The surface the binder covered was a sheet of β-strands, rich in hydrophobic side chains and bordered by loops carrying several charged ones. It belongs to a cupin from Cyanobacteriota, and the design set against it was a three-helix minibinder of 69 residues.

Target sequence: MSERCLFRFGFIWIRQMSLLPGEATPWHYDLCHRITVVLQGHTLAIEYDDRMPTKNVTYKPVQIDWDKPSAHLHRAVNSSSEFYEELTIFFLDRPGLNPQPR

Starting binder: MSKEGEEMVEVLEEILMKYLNKKNVKKLRKAVEELEKDVKKEDPNEEDAKMSLELFVIALKRLKKKKNQ

Co-folded model of the target and the binder:
Amino acid sequence: MSERCLFRFGFIWIRQMSLLPGEATPWHYDLCHRITVVLQGHTLAIEYDDRMPTKNVTYKPVQIDWDKPSAHLHRAVNSSSEFYEELTIFFLDRPGLNPQPR
Amino acid sequence: MSKEGEEMVEVLEEILMKYLNKKNVKKLRKAVEELEKDVKKEDPNEEDAKMSLELFVIALKRLKKKKNQ
């Protein structure tokens, strides 16, 4: 995973993130509300540590999603042969209703 | 708006200009406006959350205006 901070002011954090084919994010929780803008690529495999089925997600060109915090430890894998790139906009003042411990 | 706020909006606008087209700006603005309503609904007195979102909305409005021209 390649990750680059583009902007941070107050509670807004914008990063550029990319995955080469076969590359994965670290295992993580998403603790804050966020908006994702898919810049390149269209397929991710979402893997979970708790034996939930892998979720395959296909994005439309230039898809924009906003998402609530997640209670599940997971990672995203670029399961395609194409470069994946997204812009992620975090709202650090908008955590989940029950913030994750630790 | 403060001088620091104006500088941050300009930087934010410049970054978003590189990555967003006219359709993305419109979609992103709508998403942020919906989030702004949720903030007011959940915590109407949360000034820091409002400030962060206001700067972002201002940047998106400026960006939309530029791409329409």
């Amino acid at each position: 995973m390649s990750e680059r901070c583009l902007f941070r002011f107050g509670f807004i954090w914008i990063r550029q993130m990319s995955l080469l084919p076969g590359e994965a994010t670290p295992w993580h929780y998403d603790l804050c509300h966020r908006i994702t803008v898919v810049l390149q690529g269209h397929t991710l495999a979402i893997e979970y540590d708790d034996r939930m089925p892998t979720k395959n997600v296909t994005y439309k060109p230039v898809q924009i999603d906003w998402d609530k915090p997640s209670a599940h430890l997971h990672r995203a894998v670029n399961s395609s042969s194409e470069f994946y790139e997204e812009l992620t906009i975090f709202f650090l003042d908008r955590p989940g209703l029950n913030p994750q411990p630790r | 708006m403060s001088k620091e706020g104006e500088e941050m909006v300009e930087v934010l606008e410049e970054i978003l200009m590189k990555y967003l087209n006219k359709k993305n700006v419109k979609k992103l603005r709508k998403a942020v406006e919906e989030l702004e309503k949720d903030v007011k609904k959940e915590d109407p007195n949360e000034e820091d959350a409002k400030m962060s979102l206001e700067l972002f909305v201002i940047a998106l409005k400026r960006l939309k205006k530029k791409k329409n021209q």

Every structure and binding outcome here was predicted by computer, and none was measured. Each mutant was built from the best design so far, called the reference, and compared with it. Only a mutant that improved on the reference replaced it.

## Mutant 1: L16Q, Y19H and D38F

In the binder's first helix, L16 grazed target I14, and Y19 packed against target L6, L39 and L87. Binder D38, in the second helix, brushed target W66. The combination was predicted to be deleterious, and the mutant had no reliable pose. Putting more polar side chains beside a hydrophobic patch may have hurt, though the three effects could not be separated.

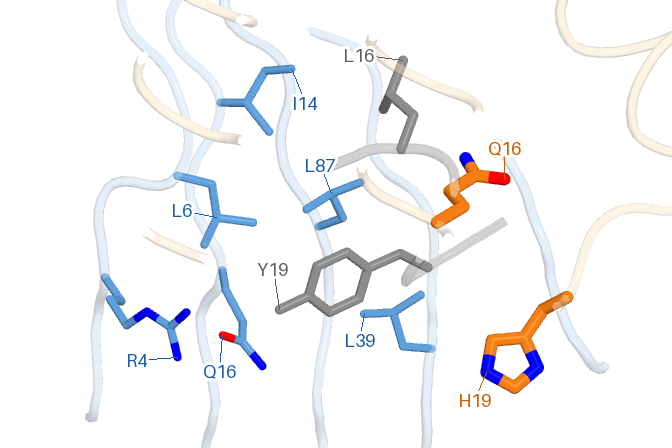
Y19H and L16Q overlaid on the reference pose near target L6, I14, L39 and L87, with old side chains gray, new ones orange and target residues blue. These views use one predicted model apiece and draw its polar contacts as dashes; a bond that most other predictions lack is treated as absent in the text.

## Mutant 2: Y19L, L28I and D48R

Binder Y19 lay on the target's leucines, L28 in the second helix met target I35 and I89, and D48 in the third met target F11. Predicted affinity was lower, with no convincing placement on the target. The two hydrophobic replacements changed shape and the third reversed a charge, so any of them could have disturbed the fit.

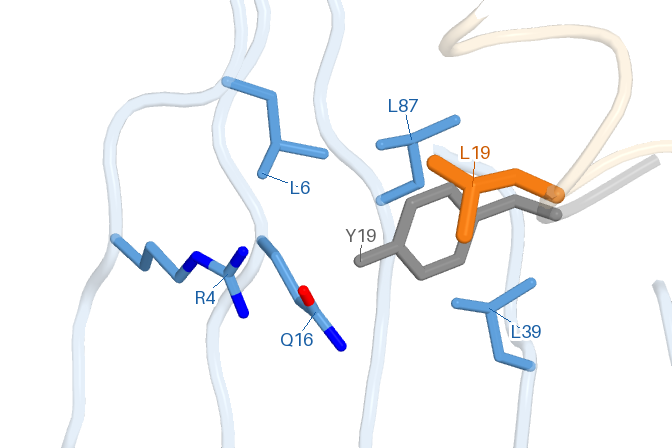
Y19L with target L6, Q16, L39 and L87.

## Mutant 3: A49I

Binder A49, in the third helix, sat against D93 in a target loop. Isoleucine was predicted to be deleterious and left the pose uncertain. A bulky, branched hydrocarbon was probably a poor neighbor for that carboxylate.

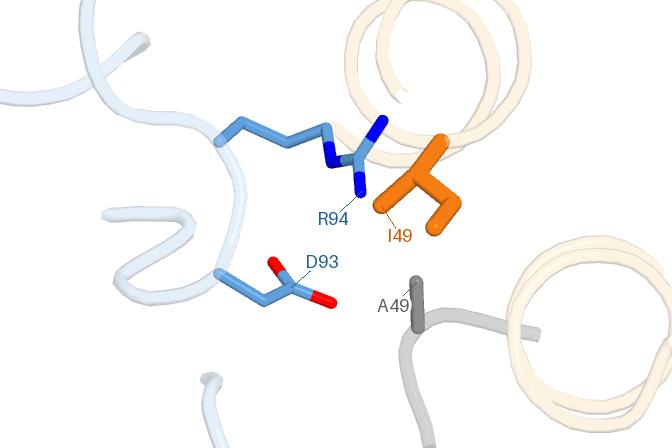
A49I overlaid on the reference pose beside target D93 and R94.

## Mutant 4: D38L

Binder D38 made only glancing contact with target W66. With leucine in its place, predicted affinity fell and no dependable pose emerged. Leucine can pack well against tryptophan, so the contacts offered no clear explanation.

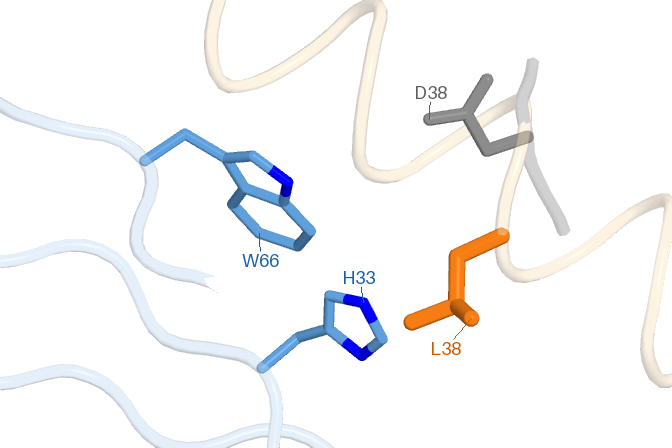
D38L with target H33 and W66.

## Mutant 5: A31R

The methyl group of binder A31, in the second helix, rested on target I35. Arginine was predicted to be beneficial, and this mutant became the reference. R31 packed against target W66, while binder M51 gained contact with target F9. Arginine's long chain and flat, charged tip suit an aromatic ring, which may explain the gain.

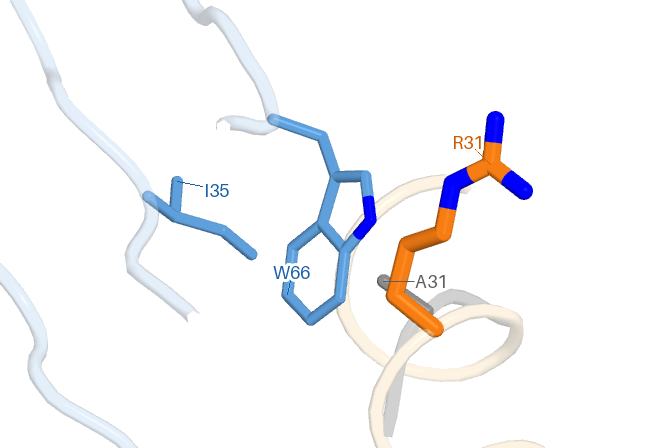
A31R near target I35 and W66, with the old binder overlaid on the new pose.

## Mutant 6: E42D, N45M and L53V

In the new reference, neither binder E42, in the second helix, nor N45, in the following loop, held a steady contact with the target. L53, in the third helix, packed against target F11 and F91. Predicted affinity was higher, and all three mutations were carried forward. None of the new side chains touched the target consistently, so the contacts did not account for the improvement.

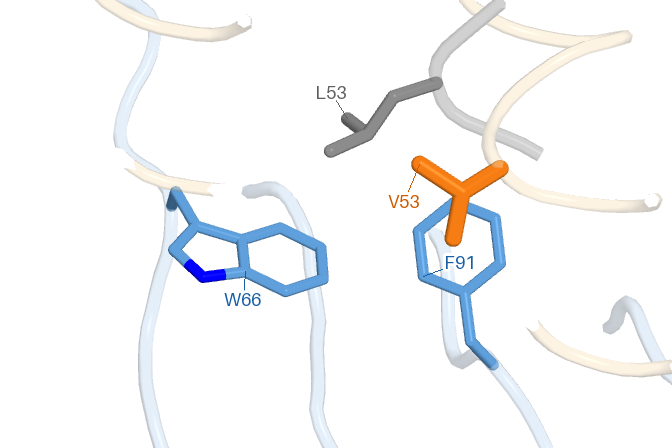
L53V near target W66 and F91, with the old binder overlaid on the new pose.

## Mutant 7: L12H

Binder L12, in the first helix, packed against target F7. Histidine was predicted to be strongly deleterious, and the binder lacked a credible pose. Its polar ring probably suited these hydrophobic surroundings much less well than leucine did.

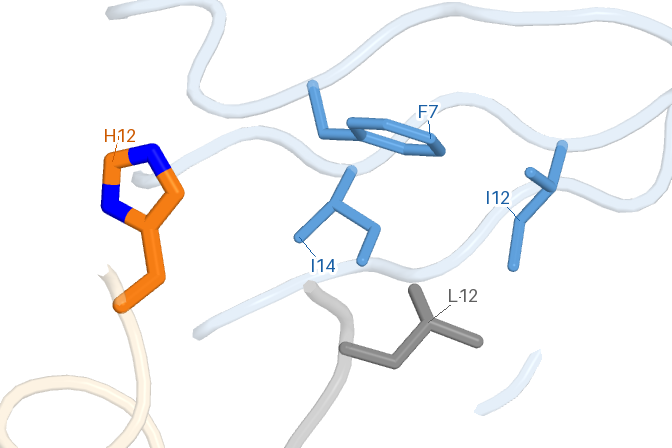
L12H overlaid on the reference pose near target F7, I12 and I14.

## Mutant 8: L12M, L16M and D43E

Of these binder residues, L12 lay on target F7, while L16 and the loop residue D43 had no regular partner. The mutant's predicted affinity was lower.

M12 packed against target I12 and I14, M16 skimmed target L87, and E43 stayed clear. Elsewhere, binder Y19 lost a hydrogen bond to target Q16, binder A49 left target F11, and binder K18 came near the similarly charged target R4. Those costs may have outweighed the methionines' new packing.

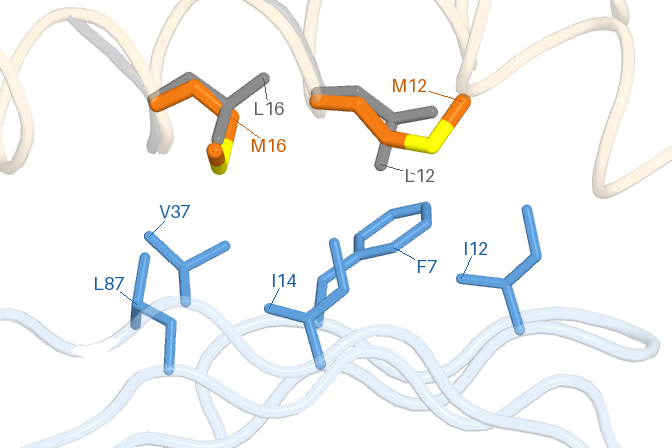
L12M and L16M with target F7, I12, I14 and L87.

## Mutant 9: Y19T, E46M and F56H

Binder Y19 packed on target L6, L39 and L87 and hydrogen-bonded to target Q16. F56, in the third helix, covered target I12, I89 and F91, while the loop residue E46 had no steady contact. Together the mutations were predicted to be highly deleterious, and no trustworthy pose remained. Replacing two aromatics with smaller, more polar residues probably removed important packing.

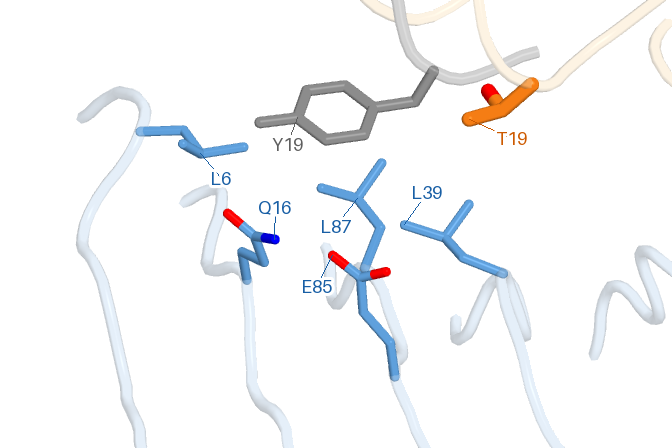
Y19T with target L6, Q16, L39 and L87.

## Mutant 10: K27Q

Binder K27, in the second helix, had no persistent target contact. With glutamine there, predicted affinity dropped sharply. Q27 grazed target V62 and I64, and binder Y19 lost its hydrogen bond to target Q16. That loss may have contributed, but these small changes hardly explained so large a drop.

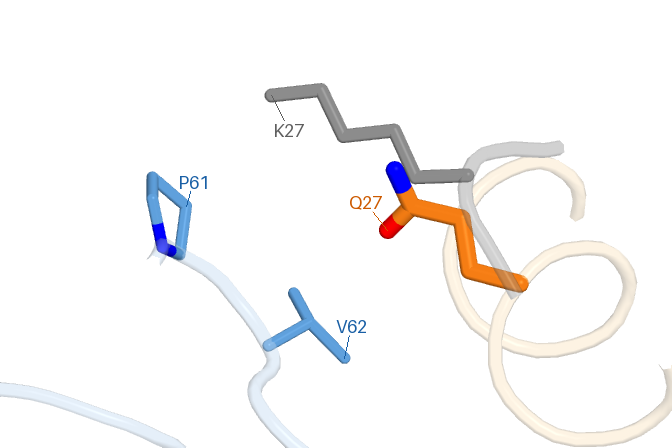
K27Q with target P61 and V62.

## Mutant 11: E46S

Binder E46 sat in the loop before the third helix, without a regular target partner. Serine was predicted to be deleterious. It only brushed target F11, and the contacts left the cause unclear.

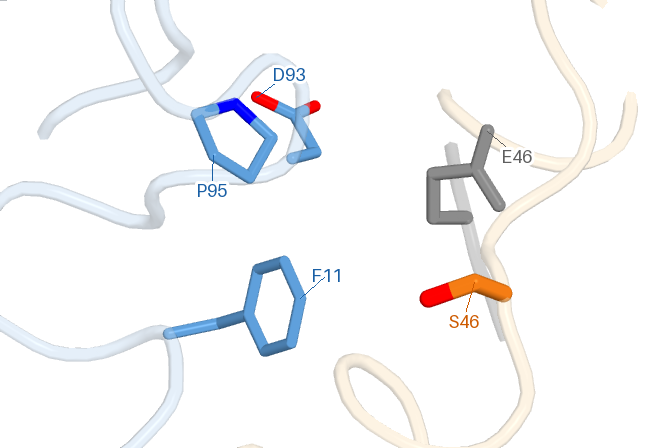
E46S with target F11, D93 and P95.

## Mutant 12: Y19F

This mutation removed just the hydroxyl from binder Y19, which lay on target L6, L39 and L87 and hydrogen-bonded to target Q16. Predicted affinity was much lower, and the pose became unreliable. In this arrangement, the hydroxyl may have helped hold the ring in place.

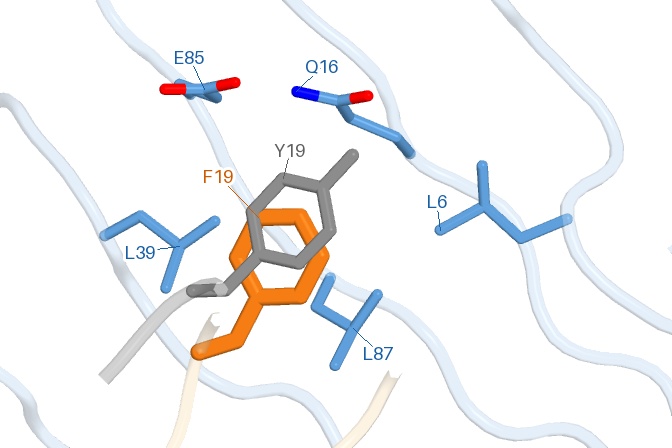
Y19F with target L6, Q16, L39 and L87.

## Mutant 13: V39I

Binder V39, in the second helix, made no steady contact with the target. Lengthening it to isoleucine was predicted to be deleterious. I39 did not engage the target either, so the interface gave no evident reason.

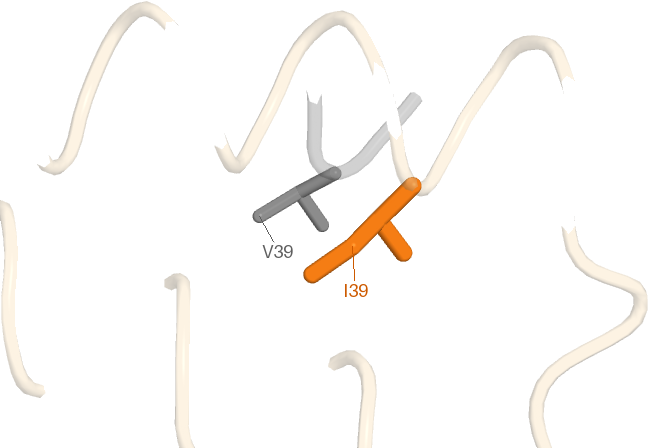
V39I, with the old binder overlaid on the new pose and no target residue close enough to draw.

## Mutant 14: Y19F, L20Y and D38K

Binder Y19 still held the target's leucines and Q16. Next to it, the loop residue L20 packed on target V37, while binder D38 had no consistent contact. The combination was predicted to be beneficial and became the reference.

The binder shifted on the target. F19 now packed against target L39, Q40 and E85. Y20 lay on target L39 and V62 and hydrogen-bonded to the backbone of target V38, while K38 grazed target W66. Along the first helix, binder E4 picked up target F9, E7 picked up target F7, and M8 traded target F9 for I14. Binder L12 left target F7, and A49 left target F11.

Y19F alone had been strongly deleterious in the predictions, so its effect depended on its companions. Plausibly Y20 supplied a new anchor that made the old hydroxyl dispensable, but neither L20Y nor D38K was tested alone.

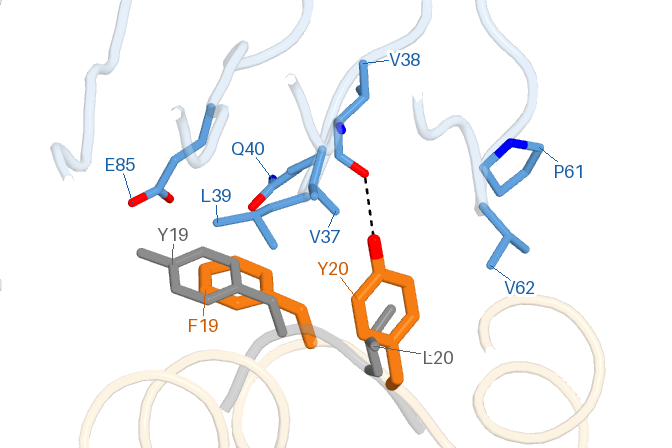
Y19F and L20Y near target V38, L39, Q40, V62 and E85, with the old binder overlaid on the new pose.

## Mutant 15: L12H, K27Q and E46S

In the shifted pose, binder L12 lightly touched target I14, L87 and I89, K27 packed on target V62, and E46 had no steady partner. Predicted affinity was lower for this mutant.

H12 grazed only target I89, Q27 kept target V62, and S46 met target R94. Binder M8 moved from target I14 back to F9, and V11 lost target L6. Binder I15 gained target V37, and K18 left target R4 for L39. The histidine may have unsettled the first helix, although each mutation had also lowered predicted affinity alone in an earlier reference.

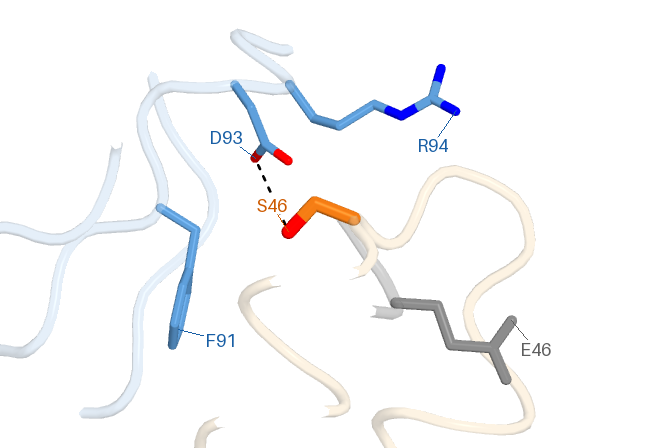
E46S with target F91, D93 and R94.

## Mutant 16: M45R

The binder loop residue M45 had no lasting target contact. Arginine was predicted to be neutral, and the reference stayed. R45 found no partner either, and binder Y20 lost contact with target V62. The position probably tolerated a charge because it lay outside the interface.

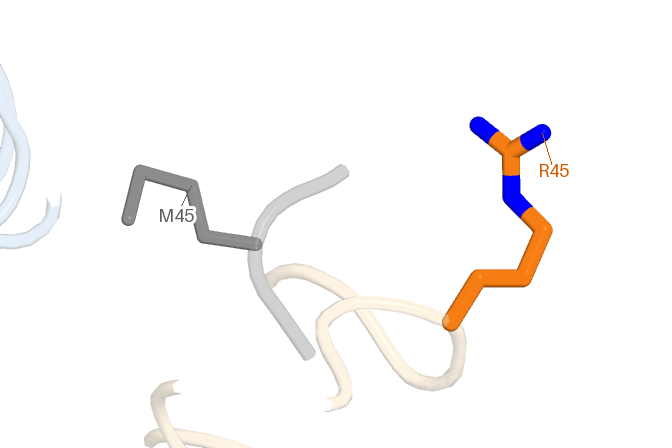
M45R, with the old binder overlaid on the new pose and no target residue within drawing range.

## Mutant 17: L12H, D43L and E46S

Binder L12 skimmed target I14, L87 and I89, while the acidic loop residues D43 and E46 had no steady contacts. This set was predicted to be severely deleterious.

H12 grazed target I14 and I89, S46 grazed target D93, and L43 stayed clear. Binder M45 gained target W66 and F56 gained target I35, but M8 again lost target I14 and V11 lost target L6. Binder K18 moved away from target R4. Poorer first-helix packing and the removal of two loop charges may both have mattered.

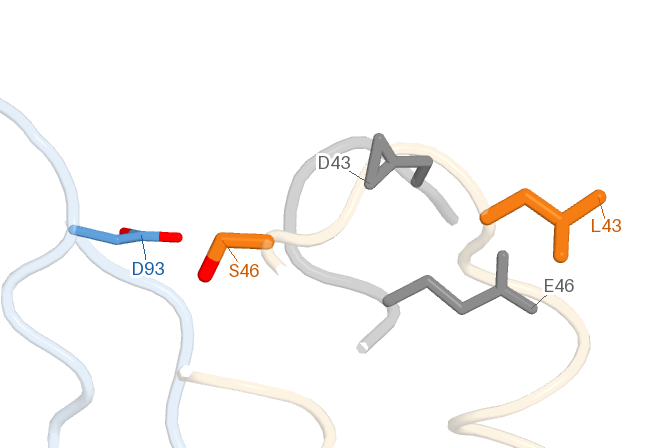
E46S and D43L with target D93, the old binder overlaid on the new pose.

## Mutant 18: N24Q

Binder N24, early in the second helix, packed against target V62. Glutamine raised predicted affinity and was carried forward. Q24 kept that contact, while binder Y20 gained target V37 and D48 gained target F91. The extra methylene may have let the binder settle more closely, and glutamine also favors helices more than asparagine does.

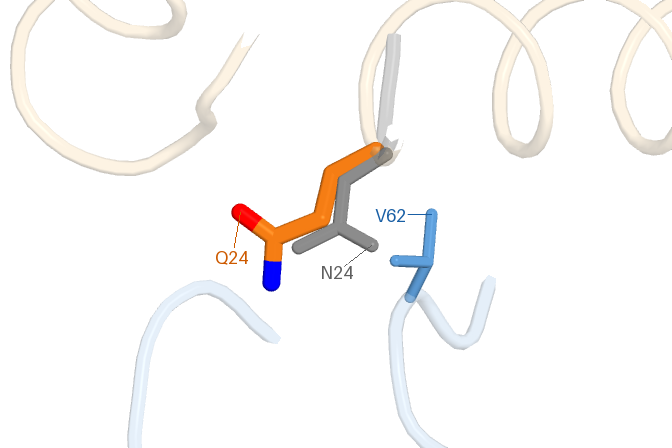
N24Q with target V62.

## Mutant 19: L12H

Binder L12 remained in light contact with target I14, L87 and I89. Histidine gave a far lower predicted affinity and no well-defined pose. Since leucine's target contacts were slight, it may also have been supporting the packing of the binder's own helices.

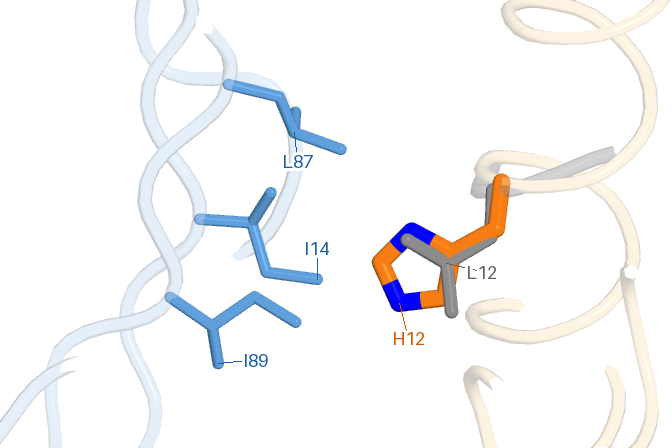
L12H overlaid on the reference pose near target I14, L87 and I89.

## What the predictions favor on this cupin

Mutant 18 was the best design overall, with a confidently modelled interface and much higher predicted affinity than the start. It carried Y19F, L20Y, N24Q, A31R, D38K, E42D, N45M and L53V.

Final binder: MSKEGEEMVEVLEEILMKFYNKKQVKKLRKRVEELEKKVKKDDPMEEDAKMSVELFVIALKRLKKKKNQ

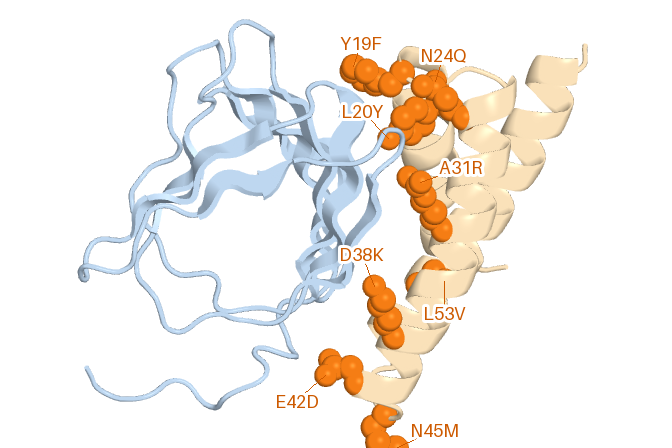
The final complex, with the target pale blue, the binder pale orange and side chains that differ from the start shown as orange spheres.

The predictions favored broad hydrophobic coverage of the strands. Binder M8, V11 and I15 covered a patch including target L6, F7, I12, I14 and L87. Binder L28, L35, V39 and F56 covered another, including target I35, V37, I64, W66 and I89, while small A49 and S52 fitted against target F91. Aromatics at binder 19 and 20 met target L39, with the tyrosine also bonding to the target backbone.

Around the edges, the predictions favored polar side chains. Binder Q24 and K27 lay on target V62, and R31 ended up hydrogen-bonding to the backbone of target P61 and V62, despite the nearby positive charge of target K60. Acidic residues suited binder 42, 43 and 46, with D42 forming a salt bridge to target K68 and the other two to target R94.

The clearest things to avoid were histidine at binder 12 and, in the earlier pose, K27Q or Y19F on its own. A49I, D38L, V39I and E46S also lowered predicted affinity when tried singly. Added hydrophobic bulk was no guarantee of a predicted gain, and a mutation's effect could depend on those made with it.